# Binding the helical face of a Tll0287-like protein

The binder covers a largely helical face of a Tll0287-like domain-containing protein from Planctomycetota. Nonpolar side chains line the middle of this surface, with charged residues and a tryptophan-bearing loop around its edges.

Target sequence: MRRFGVFLTVVAGFGLTMLGGSQLATKTSAQEAKKQDYALRQAKRELAMLDDIYKTSIVLITTHYVDNKDSIPAGTAFKKLFDAIQAKKWHEVRLIDGTGDPYNPDNEPKEGFEKRAMKKILDGAPQYEEVVSEEGKRFLLAATAIPVVMDKCVICHQVYADAPKGKAIGALGYKIPLQEVAP

Starting binder, a 64-residue minibinder: SLEEIFDRLASLFERTDNPRLQQIIEALMDLAAEAMDGDDDSSFGFTEEQFKELLEFFKNYVDQ

Co-folded model of the target and the binder:
């Protein structure tokens, strides 16, 4: 009655060898080897534009935040915008906490990409990107640092008062589909 | 008013050919329409003043 351990090892090891070693990493590397493909270059341009728009608009809105009962924190209002965009399946964008004490627990980094990205961001990287394939479609996964200079987004917490300028307090997380289909 | 803001966002949508900018503007139009109807929980969305600020931001962005 020990065939479960042998079966699990054989299935997992064989499956991982067939899937993990050759399909995801090799295909992605081959597509991007020595030259950047058009779809990925476009997704990176879109990322830069989206990130500029979202970060600038967040700063704009939080600068004019009114401290009363009829106002919501900018993060909640932007979450409604992000949810509307995601519902249309255009791209995904999320506010990700880097402090460990978010206003909304839903802003905690998700397992996988977001946790990998936040380690890099909190260690000083301005952004972190991965290209993944899901059901035959490629996506650009990215996280871009939110520096302490944008601390009005979370102004009710005094934890940022002593933080060095440029230190990340969070990130915007993205999932941008690559537009690979030529008409 | 939210109706004026919606109409001005629709004008911006038509004036830009950038698809990502169009997508964000369209989502803002949808949120403004929800706020006008009172169907949405407006306590969790942008206020009319915040919509106006976003409208002016996108206007300047499109015009550059």
């Amino acid at each position: 009655m020990r065939r479960f351990g042998v079966f699990l090892t054989v299935v997992a090891g064989f499956g991982l060898t067939m899937l993990g070693g050759s399909q995801l990493a090799t295909k992605t590397s081959a597509q991007e080897a020595k030259k950047q493909d058009y779809a990925l270059r476009q997704a990176k341009r879109e990322l830069a534009m989206l990130d500029d728009i979202y970060k600038t608009s967040i700063v704009l809105i939080t600068t004019h935040y009114v401290d009363n009962k009829d106002s919501i924190p900018a993060g909640t209002a932007f979450k409604k915008l992000f949810d509307a965009i995601q519902a249309k399946k255009w791209h995904e964008v999320r506010l990700i906490d880097g402090t460990g004490d978010p206003y909304n627990p839903d802003n905690e980094p998700k397992e996988g990409f977001e946790k990998r990205a936040m380690k890099k961001i909190l260690d000083g990287a301005p952004q972190y990107e991965e290209v993944v394939s899901e059901e035959g479609k490629r996506f650009l996964l990215a996280a871009t640092a939110i520096p302490v200079v944008m601390d009005k987004c979370v102004i009710c917490h005094q934890v940022y008062a002593d933080a060095p300028k440029g230190k990340a307090i969070g990130a915007l997380g993205y999932k941008i589909p690559l537009q690979e289909v030529a008409p | 008013s939210l109706e004026e803001i919606f109409d001005r966002l629709a004008s911006l949508f038509e004036r830009t050919d950038n698809p990502r900018l169009q997508q964000i503007i369209e989502a803002l139009m949808d949120l403004a329409a929800e706020a006008m109807d009172g169907d949405d929980d407006s306590s969790f969305g942008f206020t009319e003043e915040q919509f106006k600020e976003l409208l002016e931001f996108f206007k300047n962005y499109v015009d550059q």

The binder meets this face with its second and third helices and nearby loops. All structures and binding changes here are computational predictions, and none has been checked by measurement. Each step mutates the parent sequence, meaning the best design so far, and is compared with it. Mutations always refer to the binder.

## The helices and their connecting loop

What happens with L21M/T47Q/F58M? Predicted binding is greatly reduced. In the parent, L21 rests against target M49, F58 lies on target I53, and loop residue T47 only grazes the target. Flexible methionines might fit these nonpolar sites less snugly, but the variant has no reliable modelled placement to test that idea. The parent stays.

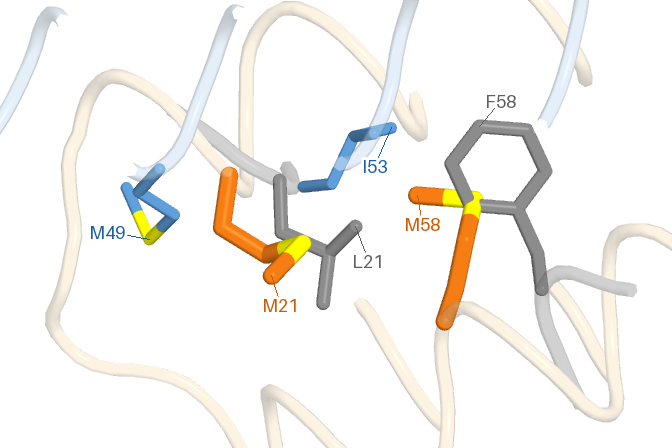
L21M and F58M are shown with target M49 and I53, with old side chains in gray, new ones in orange and target residues in blue. The close-ups each come from a single predicted structure, whose polar contacts are dashed; the description keeps to bonds found in a majority of the models.

How does the loop respond to D40N/S42A? Predicted binding is essentially unchanged, so neither mutation is kept. Binder D40 loses its salt bridge to target K80, and position 42 loses a faint touch on target I72. Binder E34 now pairs with K80, which may compensate.

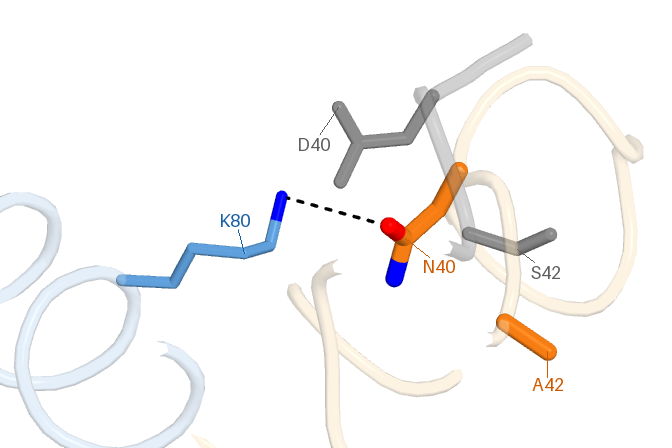
D40N and S42A are shown with target K80.

What does S43D/F57L do? The pair is predicted to improve binding and is carried forward. D43 has no steady partner, where serine brushed target I72. On helix 3, L57 keeps the phenylalanine's contacts with target T56, S57 and L60 but leaves I53, while binder E53 and L54 gain packing. A smaller side chain may let the helix settle, though the two mutations are not tested separately.

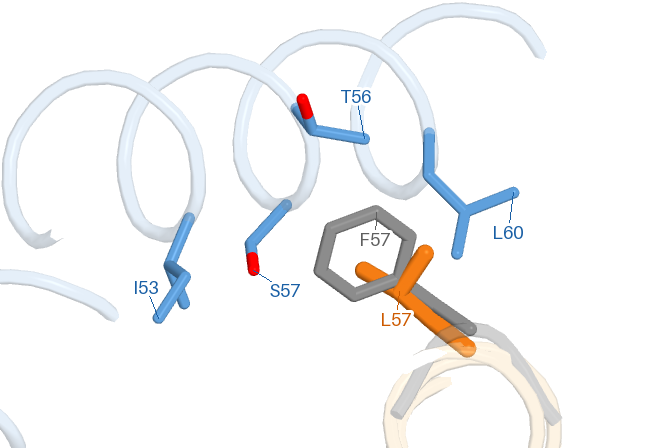
F57L is shown with target I53, T56, S57 and L60.

What follows from R20N/F44Y? The predicted effect is positive, and this becomes the parent sequence. Near the start of helix 2, R20 formed a salt bridge with target E46. N20 instead hydrogen-bonds to target E46, W90 and H91, plausibly because its short amide can both donate and accept. In the loop, Y44 loses the phenylalanine's packing on target T76 and backbone bond to A77. The contacts point toward N20, without isolating it.

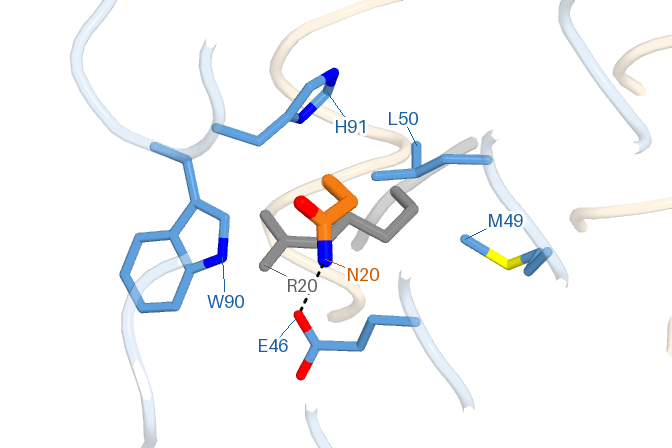
R20N is shown with target E46, M49, L50, W90 and H91.

What about F58V alone? It is predicted to strengthen binding and is retained. Valine only skims target I53, where phenylalanine packed against it. Meanwhile, binder I24 regains I53, L31 reaches target A84, and N18 hydrogen-bonds to target E46, although some other contacts lapse. Removing bulk here may help helix 2 seat itself.

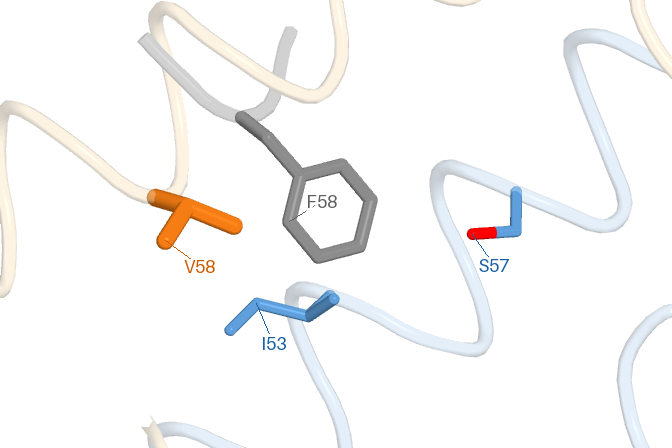
F58V is shown with target I53 and S57.

How does Q23D/L54T fare? Predicted binding is reduced, and the parent stands. Binder Q23 hydrogen-bonds to the backbone of target I85 and to H91, whereas the shorter aspartate bonds to the backbone of K89 and W90. On helix 3, T54 gives up most of the leucine's packing on target S57 and L60. Either change could be responsible.

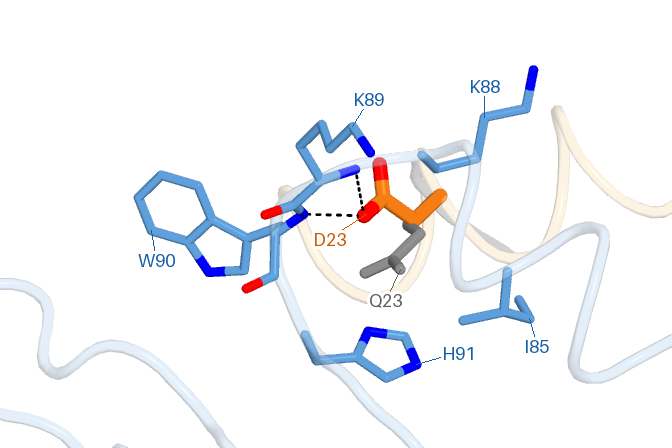
Q23D is shown with target I85, K88, K89, W90 and H91.

What is the result of Y44F/V58Y? The predicted effect is strongly negative, so the pair is dropped. Both parent residues touch the target only lightly, Y44 near I72 and K80, and V58 at I53. The variant cannot be placed with confidence. Crowding by a ring at 58 would fit the earlier gain from valine, but remains an inference.

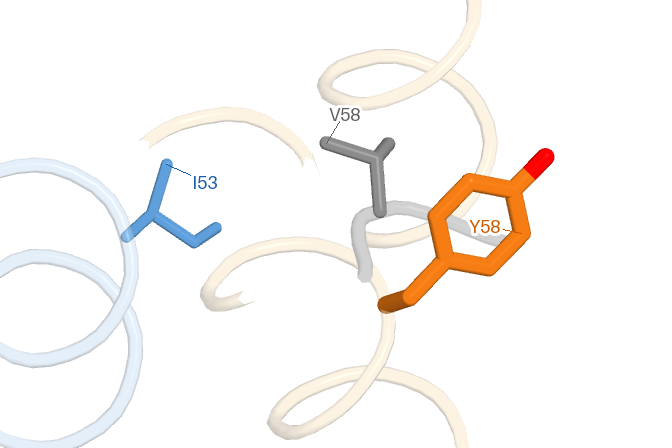
V58Y is shown with target I53, with the variant laid onto the earlier design's pose.

And I24V/D41L/Y44F? Predicted binding is improved, and all three mutations pass into the parent sequence. I24 touched target L50, I53, Y54 and I85, while the smaller V24 keeps only Y54. F44 packs against target K80, and position 41 has no steady contact before or after. Binder V58 now packs on target I53, suggesting a closer fit of helix 3. Since Y44F is tolerated here, V58Y looks the likelier cause of the previous step's loss.

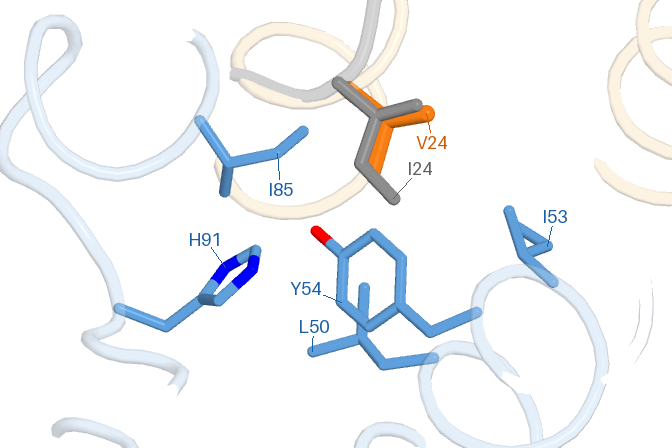
I24V is shown with target L50, I53, Y54, I85 and H91.

## The middle of the face and its rim

What comes of L28A/L31K/F46H? The trio is predicted to impair binding severely and is discarded. A28 loses a light touch on target L81, K31 largely gives up the leucine's packing on target A84, and H46 leaves target L60 and I61, which F46 covered. Stripping nonpolar surface from these sites probably costs hydrophobic burial, though the individual shares are unknown.

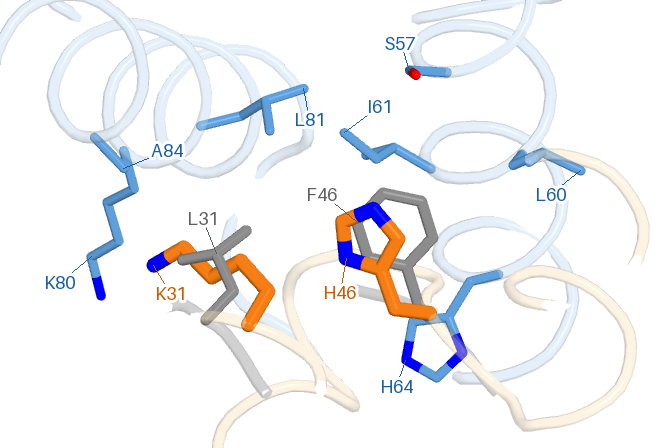
F46H and L31K are shown with target S57, L60, I61, H64, K80, L81 and A84.

How does N20P compare with its parent? It is predicted to weaken binding, so asparagine stays. Proline packs against target E46, L50 and W90 but cannot reproduce the hydrogen bonds to E46, W90 and H91. Binder N18 also loses its bond to E46. This lone mutation suggests that packing is an inadequate substitute for polar pairing here.

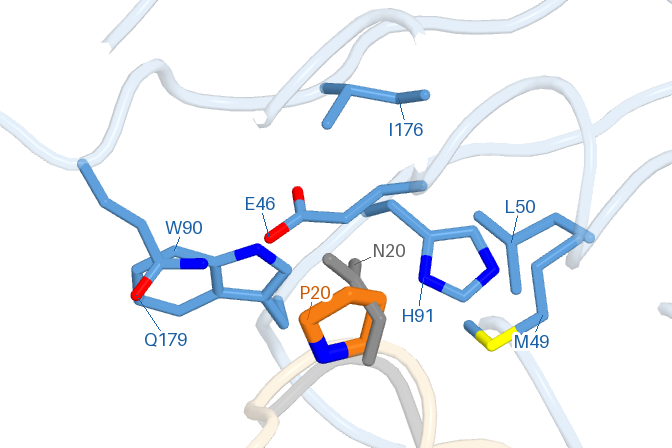
N20P is shown with target E46, M49, L50, W90, H91, I176 and Q179.

What does A27R/D43K/L54F bring? Predicted binding falls sharply, and the parent is kept. A27, on helix 2, sits against target A84 and I85. Arginine keeps these contacts and reaches L81, but binder Q23 loses its hold on I85. The backbone bond at position 43 moves from target K80 to I72, and F54 packs on target S57 and L60. The new contacts do not explain the loss, although a bulky charge in alanine's nonpolar site is a reasonable suspect.

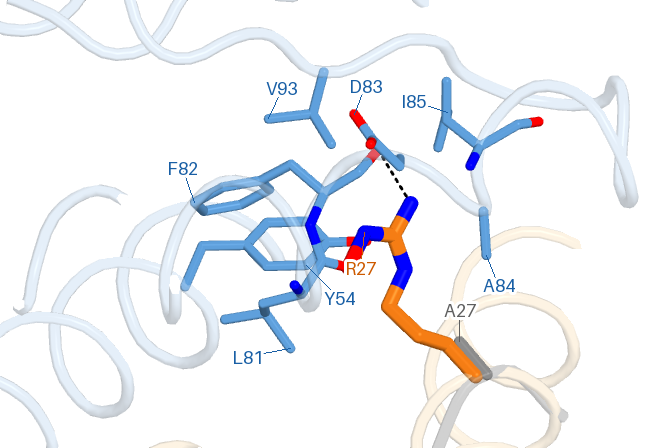
A27R is shown with target Y54, L81, F82, D83, A84, I85 and V93.

What happens under Q23N/L54R? The predicted effect is again strongly negative, and neither mutation is adopted. Q23N shortens the side chain that reaches target I85 and H91. L54R puts a long, charged group where leucine lightly met target I53, T56, S57 and L60. With no dependable model of the complex, the cause stays open.

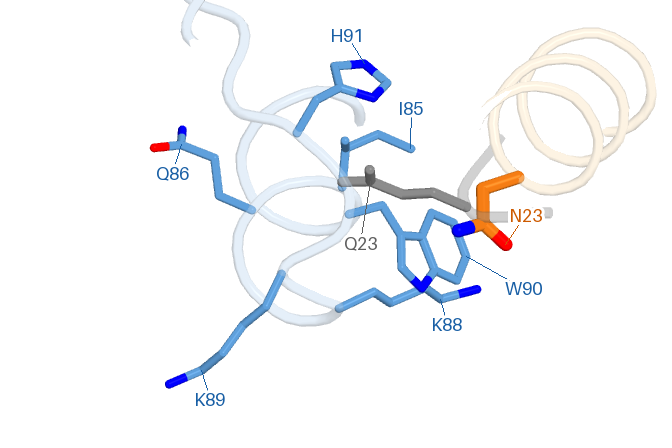
Q23N is shown with target I85, Q86, K88, K89, W90 and H91.

How does the interface take P19W/F46M? Predicted binding stays about level, leaving the parent in place. W19 rests on target W90, as proline did. M46 preserves the packing on target L60 and I61 and adds S57. Set beside the histidine variant, this suggests that position 46 needs nonpolar character more than a ring.

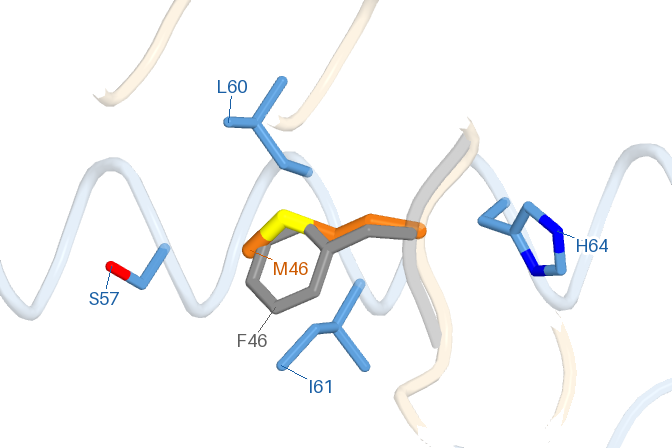
F46M is shown with target S57, L60, I61 and H64.

What about E26Q/Q50W? The predicted effect is neutral, and the parent continues. Q26 loses the glutamate's contact with target K88, and binder D30 loses its salt bridge there. On helix 3, Q50 touched target L60 and bonded to its backbone, whereas W50 bonds to the backbone of S57 and spreads over S57, L60, I61 and L81. These gains and losses may cancel.

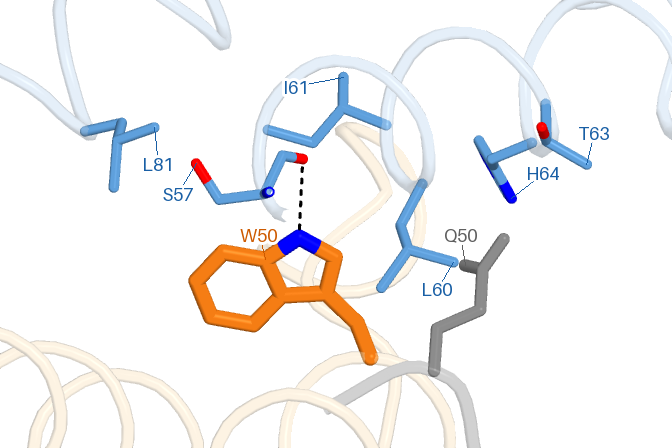
Q50W is shown with target S57, L60, I61, T63, H64 and L81.

## Around target E46 and the W90 loop

Where does Q23D/D30Q/Y61M lead? Predicted binding is much reduced, so the set is left behind. D23 again loses target I85, and Q30 trades the salt bridge with target K88 for a hydrogen bond. M61 keeps the tyrosine's packing on target M49, D52 and I53 but lacks the hydroxyl that bonded to D52. Several polar interactions change together, so none can be singled out.

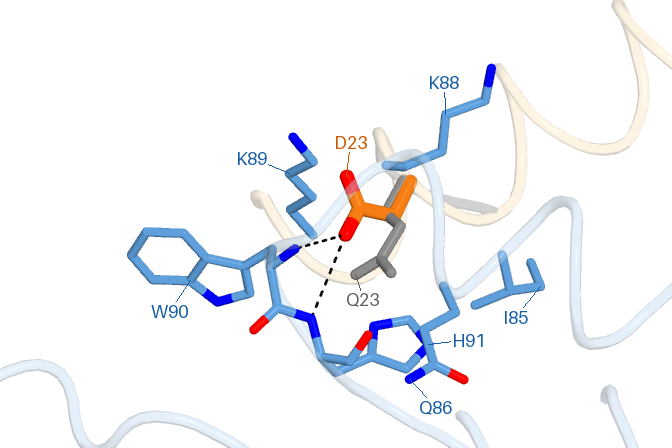
Q23D is shown with target I85, Q86, K88, K89, W90 and H91.

What is the effect of N18L/D30E? The pair is predicted to impair binding and is not kept. E30 preserves the salt bridge to target K88. Just before helix 2, however, L18 cannot make the asparagine's hydrogen bond to target E46 and only brushes Q42 and E46. That lost bond is the more apparent explanation.

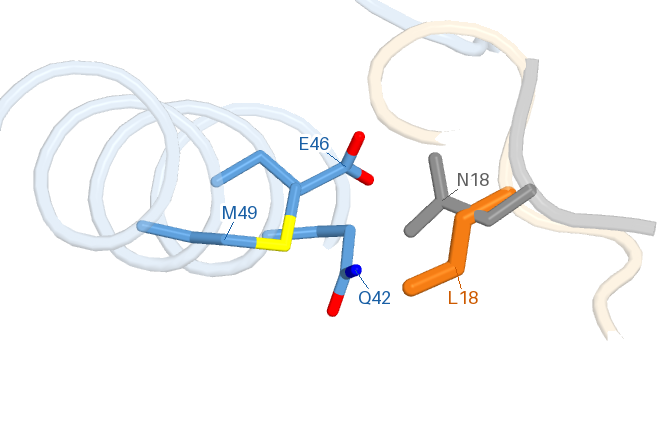
N18L is shown with target Q42, E46 and M49.

What does Q23A do on its own? Predicted binding is about the same, and glutamine remains. Alanine touches only target K88, giving up the contacts with I85, W90 and H91, while binder V24 picks up I85. The glutamine's hydrogen bonds therefore appear dispensable. The earlier losses with aspartate or asparagine may reflect a poor fit of those groups, or the accompanying mutations.

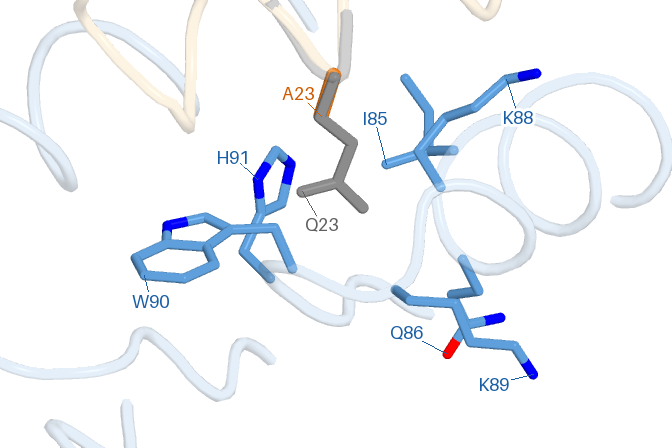
Q23A is shown with target I85, Q86, K88, K89, W90 and H91.

How does N20Y/F44L turn out? It is predicted to weaken binding greatly and is set aside. Y20 packs widely, reaching target I176 and Q179 and bonding to the backbone of P177, but forfeits the hydrogen bonds to E46, W90 and H91. L44 loses the phenylalanine's packing on target K80. Both may matter, and the change at 20 echoes the proline result.

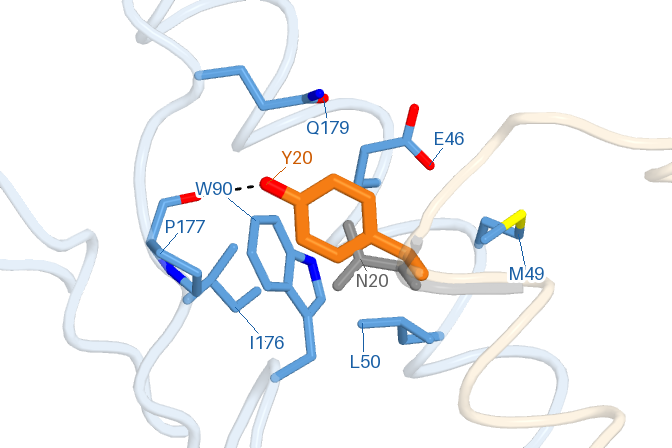
N20Y is shown with target E46, M49, L50, W90, I176, P177 and Q179.

## What this target wants

The best design overall comes from the I24V/D41L/Y44F step. It differs from the start by R20N/I24V/D41L/S43D/F57L/F58V, and its predicted binding is far better, with a confidently modelled interface.

Final binder: SLEEIFDRLASLFERTDNPNLQQVIEALMDLAAEAMDGDDLSDFGFTEEQFKELLELVKNYVDQ

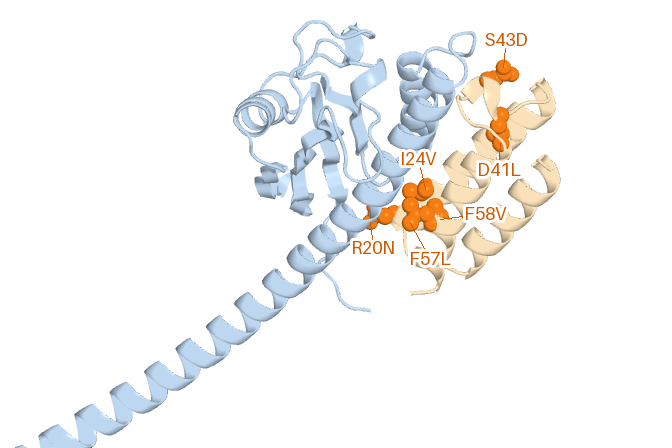
The whole final complex is shown, target in pale blue and binder in pale orange, with side chains that differ from the start as orange spheres.

The predictions favor compact polar groups at the start of helix 2, with binder N20 bonding to target E46, W90 and H91, and N18 to E46. Across the middle they favor modest nonpolar side chains: V24 on target Y54, A27 and L31 at target A84, and L57 and V58 at target I53. In the loop, phenylalanine at 44 packs on target K80, and phenylalanine or methionine at 46 covers target L60 and I61. At the rim, the favored design keeps an acid at 30 for target K88 and tyrosine at 61 for target D52, though neither is tested alone.

The predictions argue most directly against proline at 20 and a bulky ring at 58. Less certainly, because the mutations come in groups, they disfavor charge at 27, 31 or 54, histidine at 46, leucine at 18, tyrosine at 20, and aspartate or asparagine at 23. Extra contacts alone do not reliably improve predicted binding on this surface.